# Tuning a minibinder against a bacterial DUF2442 domain-containing protein

Target sequence: MNHAPQIRKAEITGPFQTTIEWSTGETFVTDLRSTIGPKREGDPFVALHDPAIFAQAQSDDWGDGLSWPGGLDLGADLLYSLGRQQAGLPTREDFAAWMERNQLSLSLAAQAIGMTRRMIAYYKSGARPIPKTVWLACIGYESLQHEAA

Starting binder, 74 residues: MAERRAREATRAVLEAIRASGGEILRETGTAELRRRGDEVWLFITSEVEYRMPGEEVPRSIRVRRRRRIPEDER

This is the structural model for those sequences.
């Protein structure tokens, strides 16, 4: 079952910077510069280079994303992955890529890092945030595979 | 009506990108029903992946509309 995190609270805390409390209990300071891109006339994101407009971000009752006047919207899934990435934490995309590059099924990944198949499914789908300790185990698995070769 | 308004908003975004010399790489659309208590809501989402001149990495923008569905229309 897929479970996407929801925004519980969002604040603008600097230029191109948000601070978001998530339904997972995590709080991330997240820089949006890579998403917004360089200032370019006609670009859909160009208005967000104005700090007054950027500061008008709002989340809705569903916690699905941030919206700005004029209809620009950034989804919660993008914001959450970016927040995890910038905090140095694994994303569900990192975990799925780890499984793919190592040719691991749910069952094989469970065996590889000593967890249940159910927990592997949760991490892959995003239903549970991936703990740093689990990610270190994934890296450790690859290191051991490399040594055994 | 909600679908038409979502298409119109998406078209405006596509026109702005093209007018600025950008390239549309992919447009995807989804519709989904969500329940909150005894309410049913329709969410219509369009996502446009695009690349502006001189940029290597594509960017995405999302256009979303939502509408509550009265019980007598289900």
């Amino acid at each position: 079952m897929n479970h996407a995190p929801q925004i519980r609270k969002a604040e603008i805390t600097g230029p191109f910077q948000t601070t978001i409390e998530w339904s997972t209990g995590e709080t991330f300071v997240t820089d949006l510069r890579s998403t917004i891109g360089p200032k370019r006339e006609g670009d859909p994101f160009v208005a967000l280079h104005d700090p007054a407009i950027f500061a008008q971000a709002q989340s809705d009752d569903w916690g699905d994303g941030l919206s700005w006047p004029g209809g620009l919207d950034l989804g919660a899934d993008l914001l959450y992955s970016l927040g995890r990435q910038q905090a140095g934490l694994p994303t569900r995309e990192d975990f799925a890529a780890w499984m793919e590059r190592n040719q691991l099924s749910l069952s094989l990944a469970a065996q590889a890092i000593g967890m249940t198949r159910r927990m592997i499914a949760y991490y892959k789908s995003g239903a549970r945030p991936i703990p740093k300790t689990v990610w270190l185990a994934c890296i450790g698995y690859e290191s051991l595979q490399h040594e055994a070769a | 009506m909600a679908e038409r308004r979502a298409r119109e908003a998406t078209r405006a975004v596509l026109e702005a990108i093209r007018a600025s010399g950008g390239e549309i790489l992919r447009e995807t659309g989804t519709a989904e029903l969500r329940r909150r208590g005894d309410e049913v809501w329709l969410f219509i989402t369009s996502e446009v992946e695009y690349r502006m001149p001189g940029e290597e990495v594509p960017r995405s923008i999302r256009v979303r509309r939502r509408r509550r569905i009265p019980e007598d229309e289900r």

The site combined hydrophobic target residues (P44, F45, W62, L72) with acidic ones (D43, D60, D64, D73), many of them in loops. The binder met it mainly with three strands and a helix. Every structure and binding effect described here is a computational prediction, not a measurement.

Each design mutated the template, meaning the best binder so far, and was compared with it.

## Design 1: R64S and R66H

In strand 3, R64 and R66 formed salt bridges with target D64 and D60, respectively. Replacing both brought a predicted loss, and the complex could not be modelled reliably. Losing positive charge beside these aspartates may explain it, though neither mutation was tested alone.

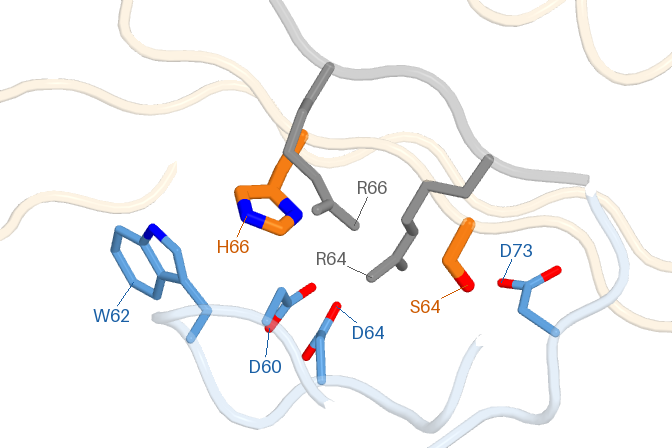
R64S and R66H near target D60, W62, D64 and D73, with old side chains gray, new ones orange and target residues blue. These views use one predicted model apiece and draw its polar contacts as dashes; the text follows the consensus of the predictions, so the two can differ.

## Design 2: F43K

F43, in strand 2, lay against target W62. With lysine there, computed binding went down and the binder's placement became uncertain. A charged amine probably makes a poor neighbor in the cluster around this tryptophan.

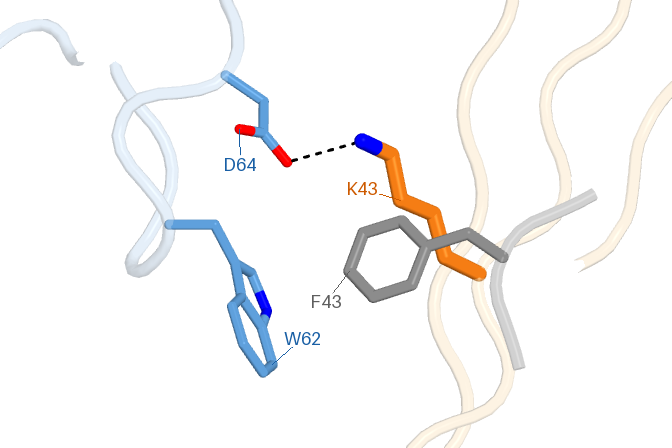
F43K with target W62 and D64.

## Design 3: Y50F

Y50, also in strand 2, rested on target P44 and F45. Predicted binding improved, making this the template. F50 retained the P44 contact, while binder R62 gained one with target G75. The hydrophobic patch may prefer a ring without a hydroxyl, which is costly to bury unpaired.

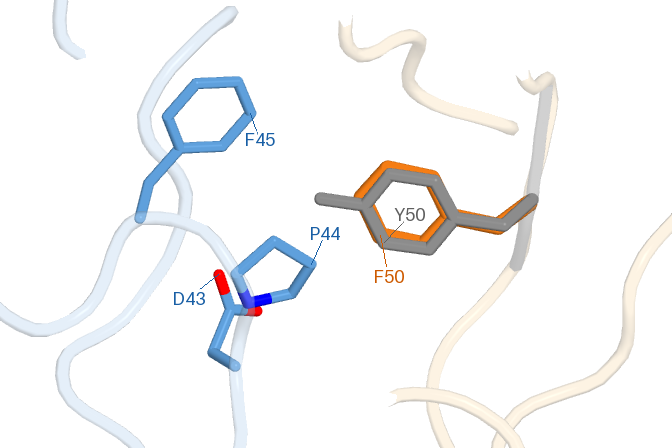
Y50F with target D43, P44 and F45.

## Design 4: F43S and R64Q

F43 contacted target W62, and R64 paired with target D64. Predicted binding was essentially unchanged, so the template stayed. S43 made no lasting contact and Q64 only grazed the aspartates, but binder R66 picked up a salt bridge to D64, perhaps compensating.

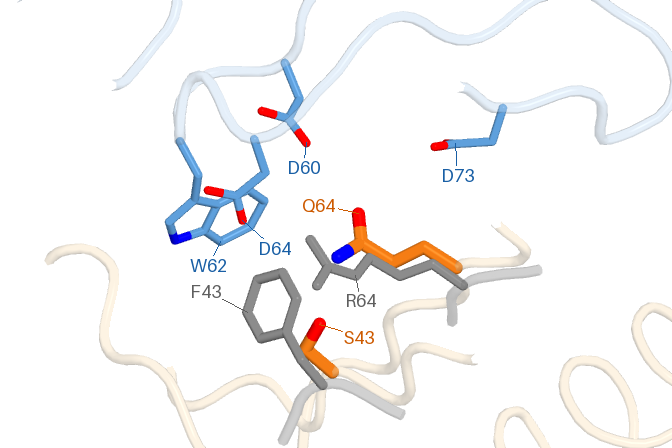
F43S and R64Q with target D60, W62, D64 and D73.

## Design 5: I17Y

I17, in the first helix, touched target P44. Tyrosine was predicted to be damaging. It still reached P44, while strand 3 contacts shifted toward target L74 and D77. The larger ring may have nudged the binder, but the contacts offer no clear explanation.

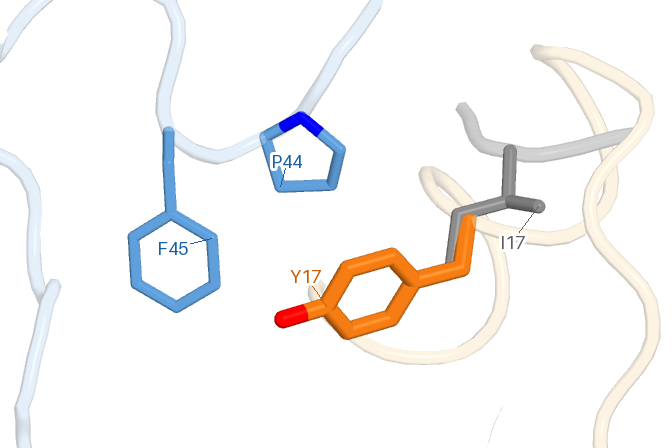
I17Y with target P44 and F45.

## Design 6: R59L and R64S

R59, in strand 3, hydrogen-bonded to the backbone of target I36, touched G37 and paired with D43; R64 paired with target D64. The result was a large predicted loss, with no dependable binding geometry. Leucine can supply neither of R59's polar interactions, although R64S may share the blame.

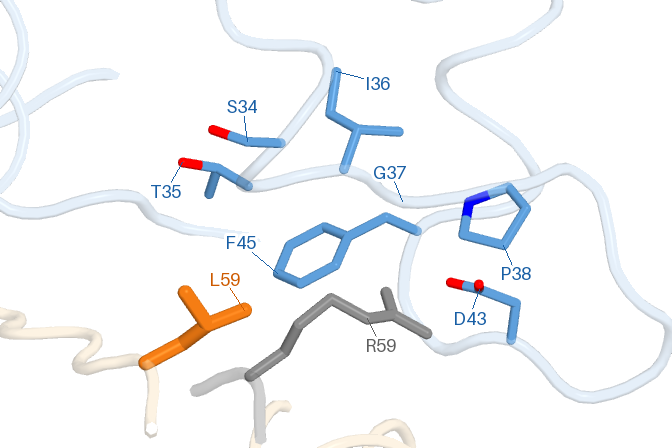
R59L with target T35, I36, G37 and D43.

## Design 7: R36K and S60N

R36, in strand 1, lay against target D61 and W62 and hydrogen-bonded to the D61 backbone. S60, in strand 3, brushed target F45. Computed binding fell. K36 kept only the W62 contact, and N60 skimmed target L78. Either mutation could be responsible.

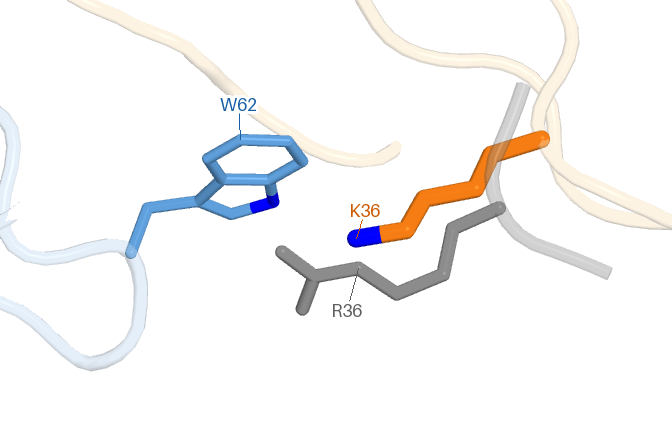
R36K with target W62, the old binder overlaid on the new pose.

## Design 8: R62P

R62, in strand 3, formed a salt bridge with target D73 and touched G75. Predicted binding dropped sharply, and no trustworthy arrangement emerged. Proline removes both the charge and the backbone NH, and probably distorts the strand.

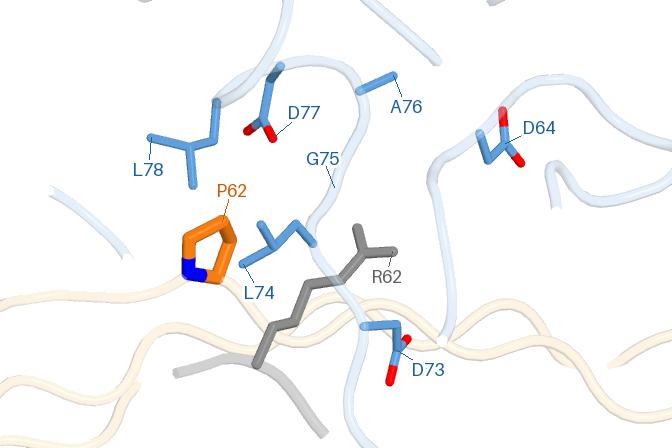
R62P with target D64, D73, G75 and D77.

## Design 9: R36F and R62H

R36 engaged target D61 and W62, while R62 engaged D73 and G75. Together the mutations reduced predicted binding. F36 found no stable partner, and H62 contacted target G75, D77 and L78 instead of pairing with D73. Binder R34 and R66 also lost their salt bridges, suggesting a broader loosening from the acidic surface.

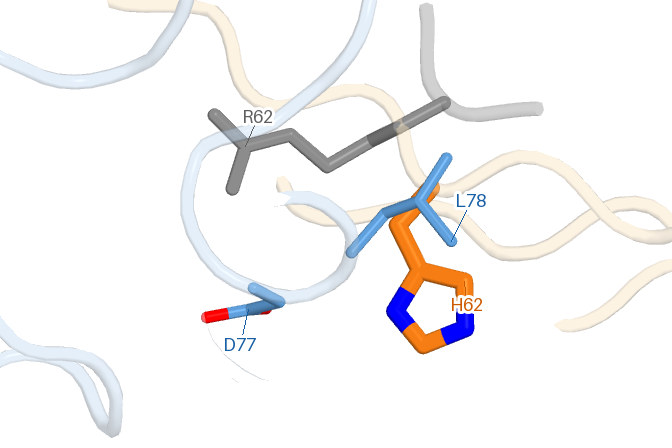
R62H with target D77 and L78, the old binder overlaid on the new pose.

## Design 10: R36E and F43H

Both original residues touched target W62, and R36 also reached D61. Computed binding went down. Neither replacement held on to the target, and the salt bridges from binder R34 and R66 vanished. Glutamate may be repelled by the nearby aspartates, though histidine's share is unknown.

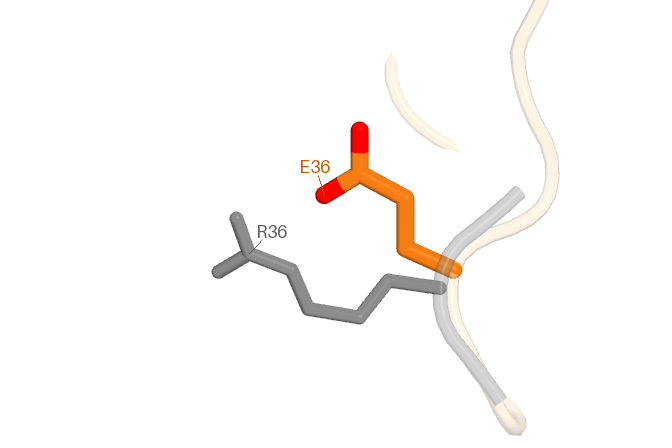
R36E, with the old binder overlaid on the new pose and no target residue close enough to draw.

## Design 11: R35Y

R35, in strand 1, had only a glancing contact with target W62. Tyrosine was predicted to be tolerated, and the template was retained. Y35 was equally peripheral, suggesting that this side chain contributes little.

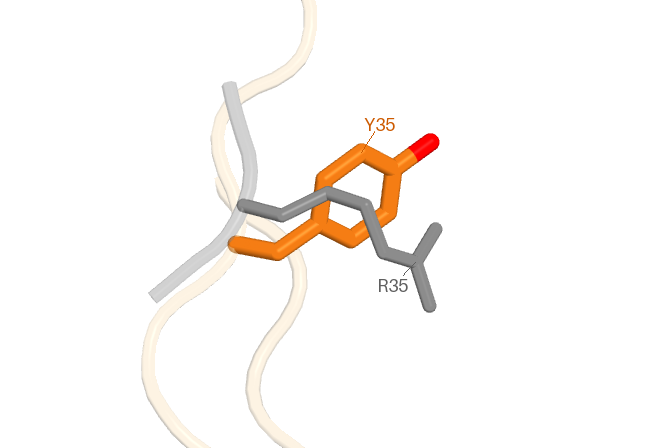
R35Y, with no target residue close enough to draw.

## Design 12: E47R and I61L

E47, in strand 2, had no persistent target contact; I61, in strand 3, rested on target F45. The pair gave a predicted gain and became the template. R47 formed a salt bridge with target D77, and L61 covered both P44 and F45. Better charge matching and a better hydrophobic fit could each have helped.

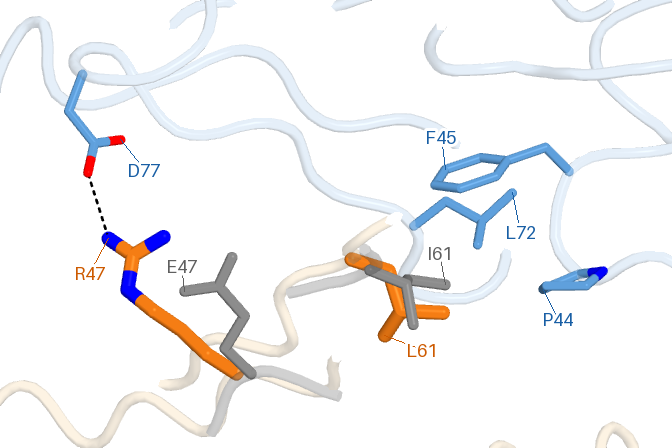
E47R and I61L with target P44, F45, L72 and D77.

## Design 13: R59K and R62H

R59 engaged target T35, I36, G37 and D43, while R62 engaged D64, D73 and G75. Predicted binding was greatly reduced. K59 preserved the I36 and D43 interactions but lost T35 and G37. H62 gained hydrogen bonds but gave up the D73 salt bridge and the bond to D64's backbone. Arginine's reach and broad charged tip may matter at either position or both.

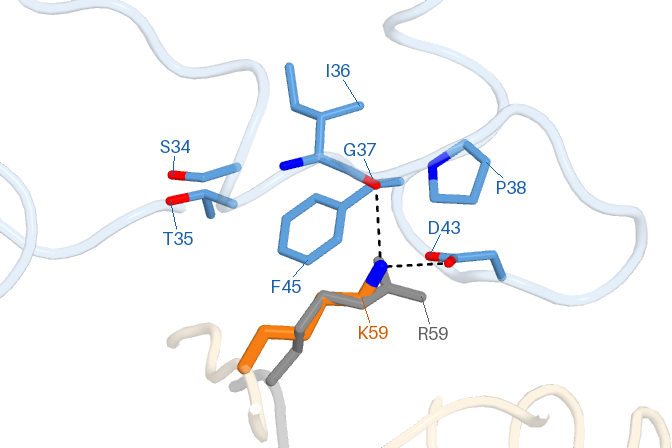
R59K with target T35, I36, G37, D43 and F45.

## Design 14: A16S and F43M

A16, in the first helix, made no regular target contact, and F43 adjoined target W62. Computed binding held level, so neither mutation was kept. S16 hydrogen-bonded to the backbone of target G42 and M43 maintained the W62 contact, but binder R36 lost interactions with D61 and W62. Gains and losses may have cancelled.

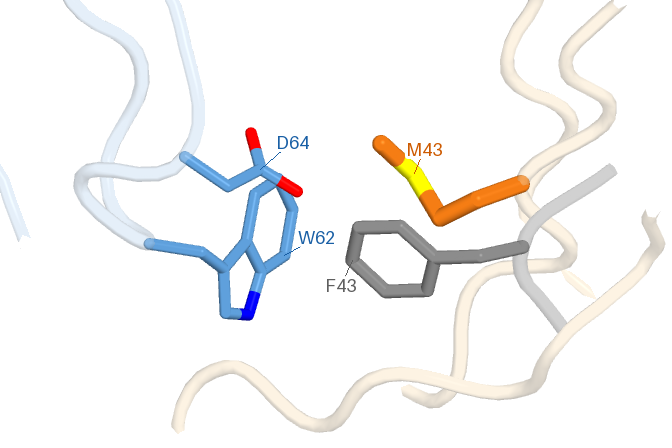
F43M with target W62 and D64.

## Design 15: R36A, F43M and R65Q

R36 contacted target D61 and W62, F43 contacted W62, and R65, in strand 3, had no consistent partner. The combination was predicted to be advantageous and became the template. A36 and M43 both touched W62, while Q65 brushed target G70. The backbone of binder R35 hydrogen-bonded to W62, and L61 reached target L72, although binder R47 and R66 lost salt bridges. Alanine may leave the tryptophan room to settle, but no single mutation can be credited.

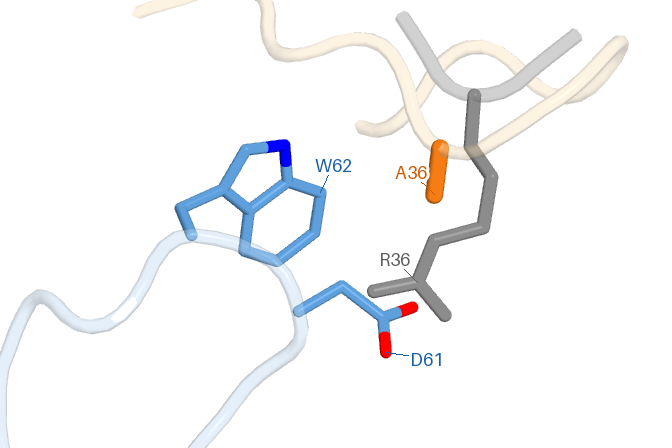
R36A with target D61 and W62, the old binder overlaid on the new pose.

## Design 16: V48I and E56R

Neither V48, in strand 2, nor E56, in the following loop, made sustained contact with the target. Computed binding went up, and both mutations were kept. The new side chains also stayed clear of the target, while binder M52 gained a contact with target R40 and binder S20 lost one with G42. These contacts do not explain the gain; internal packing or overall charge might.

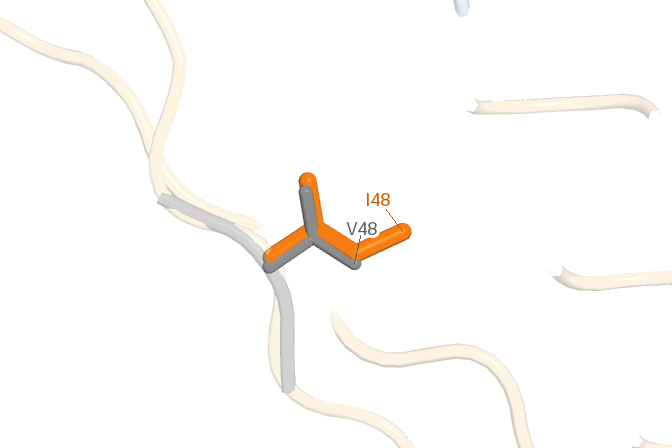
V48I, with no target residue close enough to draw.

## The final binder

Design 16 was the best overall, carrying R36A, F43M, E47R, V48I, Y50F, E56R, I61L and R65Q. Its predicted binding was far better than the starting binder's, and its interface was modelled with confidence.

Final sequence: MAERRAREATRAVLEAIRASGGEILRETGTAELRRAGDEVWLMITSRIEFRMPGERVPRSLRVRQRRRIPEDER

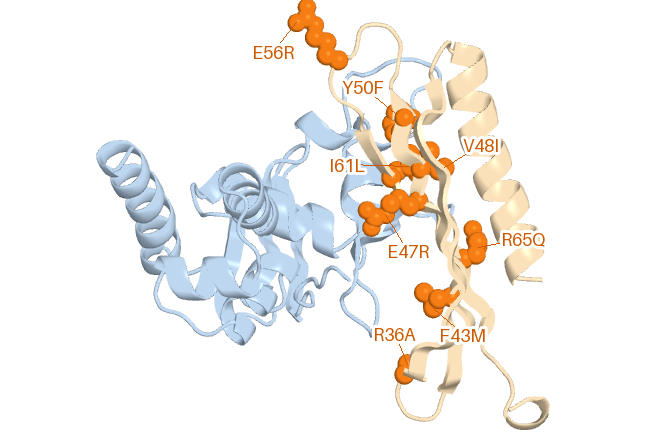
The final complex, with the target pale blue, the binder pale orange and side chains that differ from the start as orange spheres.

## What this target wants

The predictions favor hydrophobic cover for two patches. Binder I17, F50 and L61 covered target P44, with F50 also reaching F45 and L61 reaching F45 and L72. Binder R34, A36, W41 and M43 surrounded target W62. Position 43 accepted phenylalanine, methionine and, in one combination, serine. At position 36, alanine was the only replacement found in an improved design.

They also favor arginines facing the aspartates. In the final model, binder R59 paired with target D43, R62 with D73, R34 with D64, R64 with D60 and D64, and R47 once more with D77. R59 and R62 look most worth preserving: every design that replaced either had reduced predicted binding, though usually alongside another mutation.

The predictions argue against proline at binder position 62, lysine at 43 and tyrosine at 17, and prefer phenylalanine to tyrosine at 50. More tentatively, they discourage stripping several positive charges from strand 3's contact face or placing an acidic side chain at position 36.